The target was the bacterial ribonuclease VapC.

Target sequence: MGRSLILDTNVLIGYERGDLERALFDDDALAIAAVTVAEFRVGIELADSARRSALRSRALAEILTFVQVLDYTEATAVHHATLLAHAISSGRKRSSLDLIIAAHAAQTGRTVVSRDAKARFGDLPGVLAVEVG

Starting minibinder sequence: SSEAEREAVRREFDRFLAELEERFRSSGATPRSRDIYERIRENRDLAVENVDVSPYFIGAAGIALRSLRR

Every structure and outcome described here came from computation, and none was measured.

In the first variant, binder alanine 8 to arginine with alanine 64 to phenylalanine, predicted binding was impaired relative to the starting design, which remained the parent. Ala8, in helix 1, had made no steady contact, while Ala64, in helix 3, had rested against target Phe66. The variant could not be placed confidently on the target. A bulky ring may have crowded Phe66, but the two replacements were not tested apart.

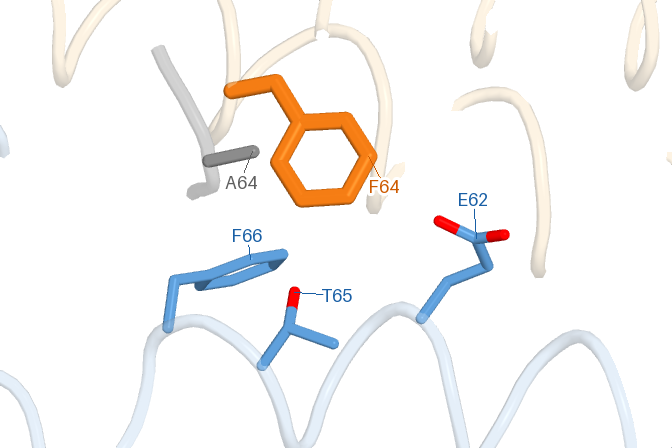
Binder alanine 64 to phenylalanine, with the old side chain gray, the new one orange, and target Glu62, Thr65 and Phe66 blue. In every panel, a dashed line is a polar contact in that particular model; the text goes by what most predictions agree on, which may be fewer bonds.

Changing binder tyrosine 56 to glutamine and arginine 70 to aspartate weakened predicted binding. Tyr56, in helix 3, had nestled against target Ile13, Phe40 and Arg56, whereas the terminal Arg70 had no consistent partner. No reliable arrangement emerged, plausibly because glutamine could not cover that partly hydrophobic patch as a ring did.

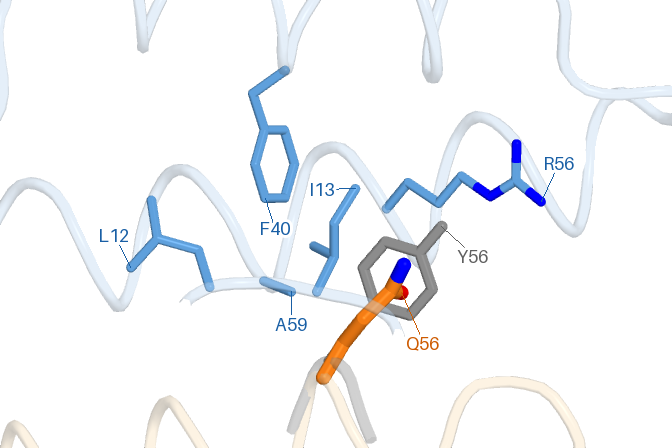
Binder tyrosine 56 to glutamine, overlaid on the parent's pose near target Ile13, Phe40 and Arg56.

The modelled interface after binder aspartate 52 to glycine was plausibly less stable. This loop aspartate had lain against target Arg52 and formed a salt bridge with it, and without it the binder's position became uncertain. Glycine both removes the charge and loosens the backbone, and either could have mattered.

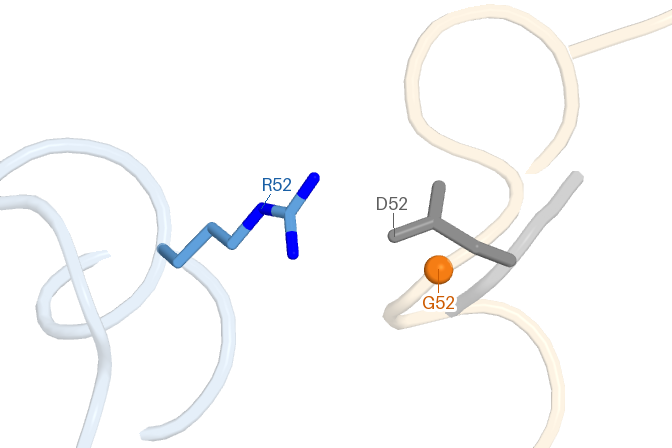
Binder aspartate 52 to glycine, beside target Arg52.

For binder valine 53 to glutamate with serine 54 to alanine, the computation gave far tighter binding. Val53, in the loop before helix 3, had touched only target Leu55. Glu53 kept that contact and lay along target Arg52 and Arg56, forming salt bridges with both, while position 54 made no steady contact before or after. Binder Asp52 also gained a bridge to target Arg51, and binder Arg39 reached target Phe66. Matching an acid to this arginine cluster was the likely benefit, although alanine may have steadied the helix. This variant became the parent.

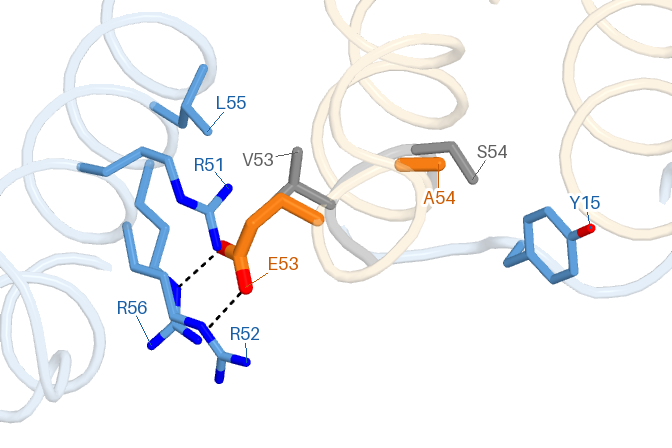
Binder valine 53 to glutamate and serine 54 to alanine, with target Arg51, Arg52, Leu55 and Arg56.

With binder glycine 62 to glutamate and arginine 69 to asparagine, predicted binding was improved. Where Gly62 in helix 3 had lacked a partner, binder Glu62 leaned on target Leu20 and hydrogen-bonded to the backbone of target Glu21. In the binder's tail, Arg69 had only grazed target Asp27 and Ala29, whereas Asn69 settled against target Asp26 and Asp27, with a hydrogen bond between its backbone and that of Asp26. Elsewhere, binder Glu12 gained a salt bridge to target Arg17. Either replacement could have helped, and both were carried forward.

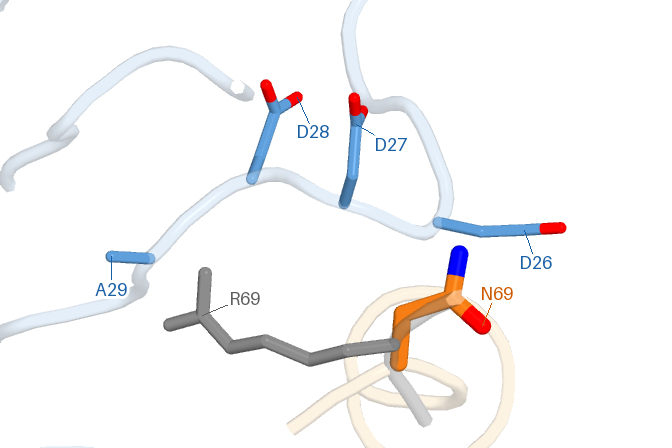
Binder arginine 69 to asparagine, beside target Asp26, Asp27, Asp28 and Ala29.

Changing binder arginine 23 to glutamine and glutamate 53 to lysine greatly weakened predicted binding. Arg23, in helix 1, had paired with target Asp26, and Glu53 with target Arg52 and Arg56. The variant found no convincing placement. Lysine facing those arginines would be expected to turn attraction into repulsion, though removing the charge at 23 may have contributed.

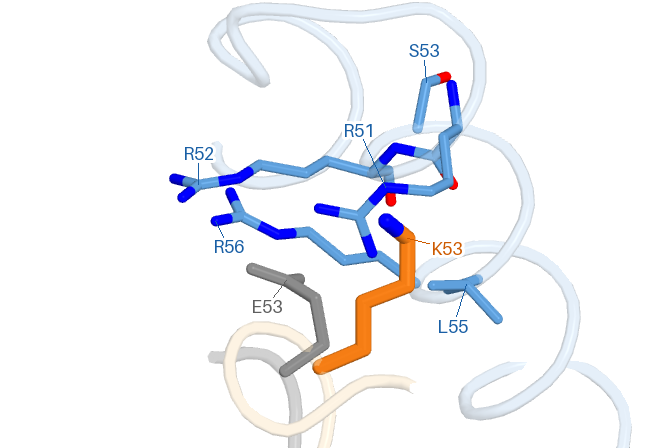
Binder glutamate 53 to lysine, overlaid on the parent's pose near target Arg51, Arg52 and Arg56.

After binder tyrosine 56 to asparagine, the modelled interface was plausibly less stable. Asn56 still touched target Phe40 but no longer reached Ile13 or Arg56, and binder Asn69 lost its backbone bond to target Asp26. Because this replacement stood alone, it suggested more directly that a small polar side chain left this patch underfilled.

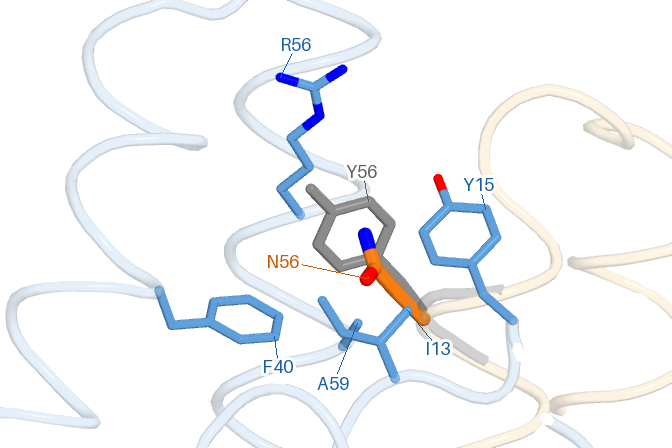
Binder tyrosine 56 to asparagine, among target Ile13, Phe40 and Arg56.

Weaker binding was computed for binder tyrosine 56 to phenylalanine with glutamate 62 to isoleucine. Phe56 kept the ring's contacts with target Ile13, Phe40 and Arg56. Ile62 lay against target Leu20 and Glu21 but could not supply the hydrogen bond to the Glu21 backbone, and binder Pro55 lost a backbone bond to target Gly14. These polar losses may explain the result, though a role for the tyrosine hydroxyl could not be excluded.

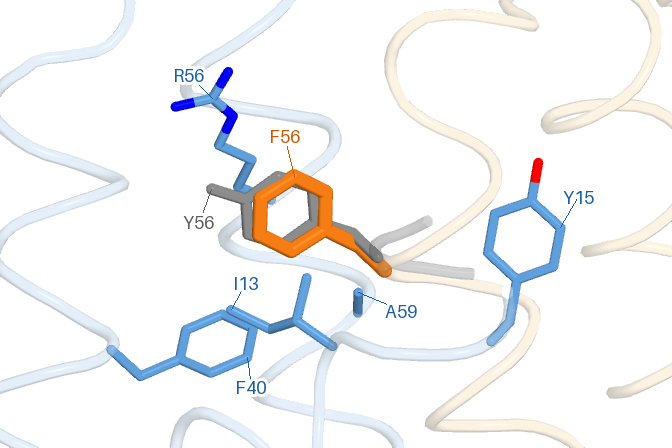
Binder tyrosine 56 to phenylalanine, with target Ile13, Tyr15, Phe40 and Arg56.

Under binder isoleucine 36 to phenylalanine and glutamate 53 to aspartate, predicted binding was impaired. Ile36, in helix 2, had touched target Phe66, but Phe36 made no steady contact, and binder Arg39 left Phe66 too. The shorter Asp53 kept its salt bridges yet stopped packing against target Arg52 and Leu55, while binder Asp52 lost its bridge to Arg52. Poorer packing at either site could have been responsible.

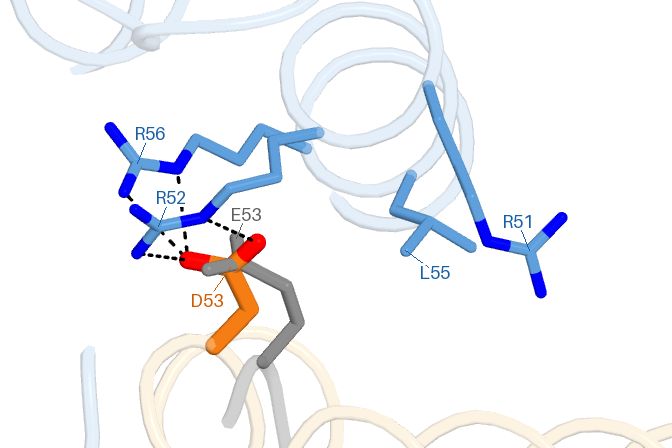
Binder glutamate 53 to aspartate, with target Arg51, Arg52, Leu55 and Arg56.

Changing binder arginine 39 to tyrosine sharply weakened predicted binding. From helix 2, Arg39 had formed a salt bridge with target Glu62 and rested on target Phe66, and the variant yielded no trustworthy complex. Arginine offers a flexible stem for packing and a charged tip for pairing, and a rigid, neutral ring probably could not do both jobs.

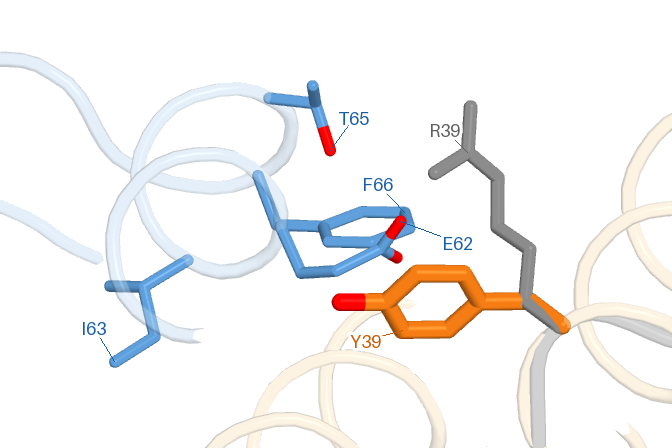
Binder arginine 39 to tyrosine, overlaid on the parent's pose near target Glu62 and Phe66.

The modelled interface after binder glutamate 12 to valine was plausibly more stable. Val12, in helix 1, stayed against target Arg17 but gave up the salt bridge. Binder Arg15 gained a hydrogen bond to the Arg17 backbone, and binder Phe16 met target Gly18. Against this, binder Arg23 left target Asp26 and approached the like-charged target Arg22. A better seating of helix 1 on the target loop may have outweighed the lost bridges. This variant became the parent.

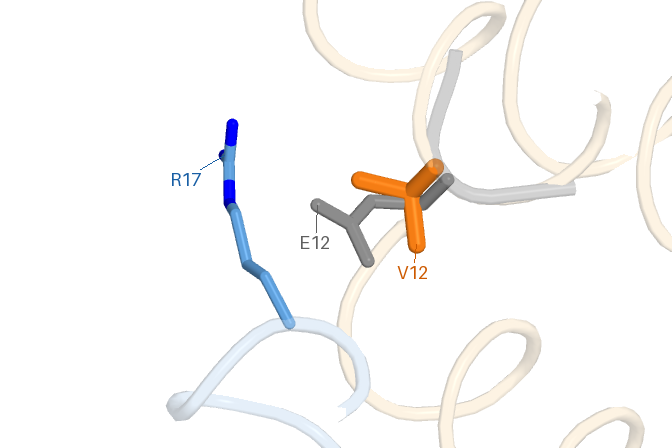
Binder glutamate 12 to valine, beside target Arg17.

For binder arginine 70 to methionine, computed binding was essentially unaltered. Arg70 had held no steady contact, and Met70 merely brushed target Arg22, so the chain's end seemed to contribute little. The parent was kept.

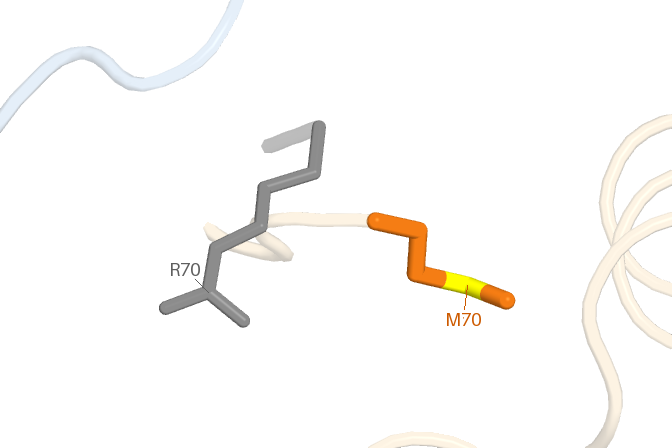
Binder arginine 70 to methionine, with no target residue close enough to draw.

With binder asparagine 69 to arginine, predicted binding was preserved. In this parent Asn69 had rested on target Asp27, and Arg69 only skimmed Asp27 and Asp28. The reversal was not adopted, but it hinted that the earlier paired gain owed more to binder Glu62 than to Asn69.

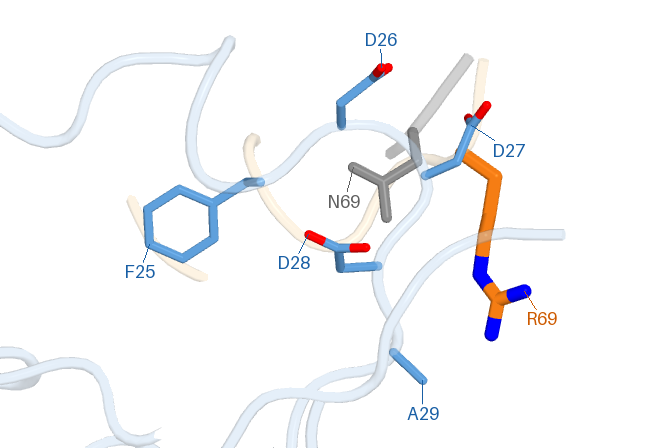
Binder asparagine 69 to arginine, near target Asp26, Asp27 and Asp28.

Changing binder tyrosine 56 to glutamine and leucine 68 to lysine greatly weakened predicted binding. Tyr56 had still covered target Ile13, Phe40 and Arg56, while Leu68, in the tail, had no regular target partner. How the variant would sit remained unresolved. The result fitted the other losses of the ring at 56, although lysine might also have disturbed the binder itself.

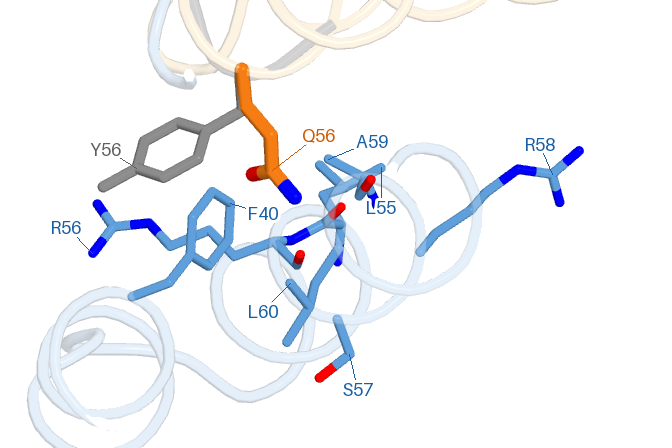
Binder tyrosine 56 to glutamine, overlaid on the parent's pose near target Phe40, Arg56 and Ala59.

After binder glutamate 53 to lysine and alanine 64 to leucine, the modelled interface was plausibly far less stable. Glu53 had bridged target Arg52 and Arg56, and Ala64 had fitted against target Phe66. No dependable docking was found. Charge repulsion and crowding were both reasonable causes, and their shares could not be separated.

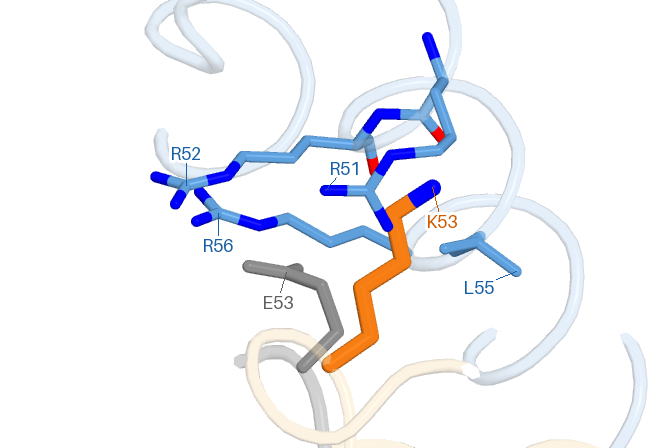
Binder glutamate 53 to lysine, overlaid on the parent's pose near target Arg52, Leu55 and Arg56.

Essentially unaltered binding was computed for binder alanine 29 to proline. Neither residue engaged the target steadily, and this loop apparently tolerated proline's restricted backbone. The replacement was not retained.

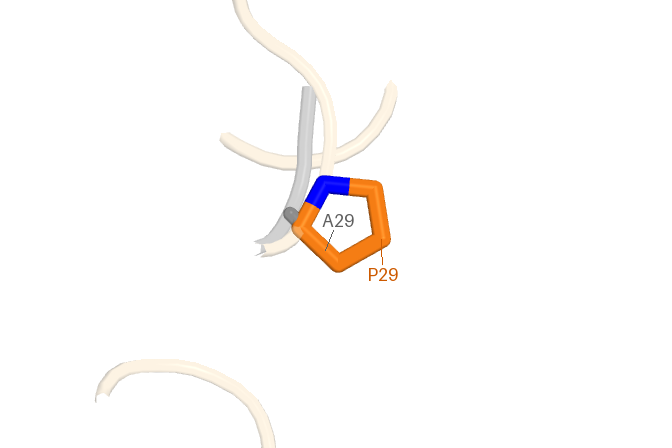
Binder alanine 29 to proline, with no target residue near enough to show.

Under binder asparagine 43 to glutamate and arginine 66 to leucine, predicted binding was preserved. Asn43, in helix 2, had lightly touched target Glu62, and Glu43 put a like charge beside it. In helix 3, Leu66 lost arginine's hydrogen bond to the target Leu20 backbone, kept contact with target Arg22 and Phe25, and added Leu30. New salt bridges joined binder Glu42 to target Arg58, and binder Glu62 to target Arg22 and Arg115. Gains and losses may have cancelled, and the parent stayed.

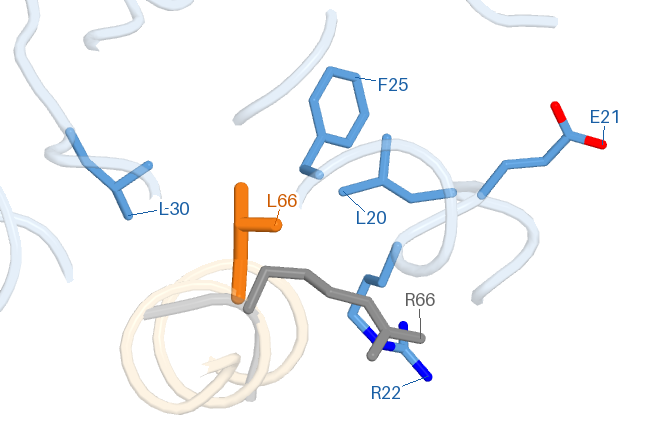
Binder arginine 66 to leucine, with target Leu20, Arg22, Phe25 and Leu30.

The best design overall carried glutamate 12 to valine, valine 53 to glutamate, serine 54 to alanine, glycine 62 to glutamate and arginine 69 to asparagine. Its interface was modelled with confidence, and its predicted binding was far better than that of the starting design.

Final sequence: SSEAEREAVRRVFDRFLAELEERFRSSGATPRSRDIYERIRENRDLAVENVDEAPYFIGAAEIALRSLNR

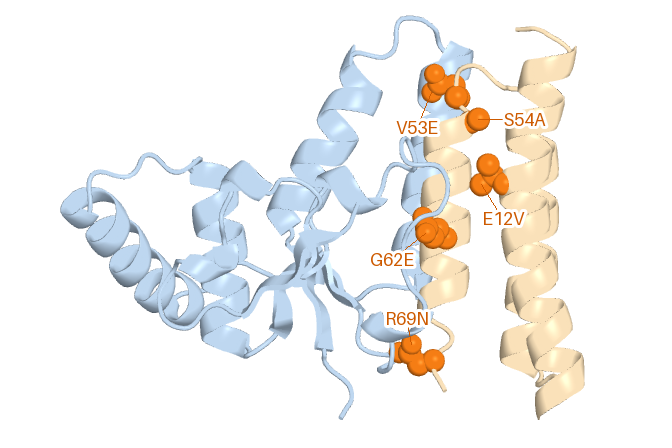
The whole final complex, with the target pale blue, the binder pale orange and side chains that differ from the start as orange spheres.

Against this target, the predictions favored an acidic binder loop, with Asp52 and Glu53 facing target Arg51, Arg52 and Arg56, and the glutamate long enough to touch target Leu55 as well. They favored a large aromatic side chain at binder position 56, best supported as tyrosine, against target Ile13 and Phe40. Arginine at binder position 39 paired with target Glu62 and joined binder Ile36 and a small Ala64 around target Phe66, although positions 36 and 64 were only changed alongside others. Along the target loop from Arg17 to Glu21, the preference was for valine over glutamate at binder position 12 and, probably, a hydrogen-bond acceptor such as glutamate at 62.

Binder positions 29, 69 and 70 tolerated the single replacements tried. The predictions argued against glycine at 52, small polar residues at 56 and tyrosine at 39, and, on the less direct evidence of paired replacements, against a positive charge at 53 or extra bulk beside target Phe66.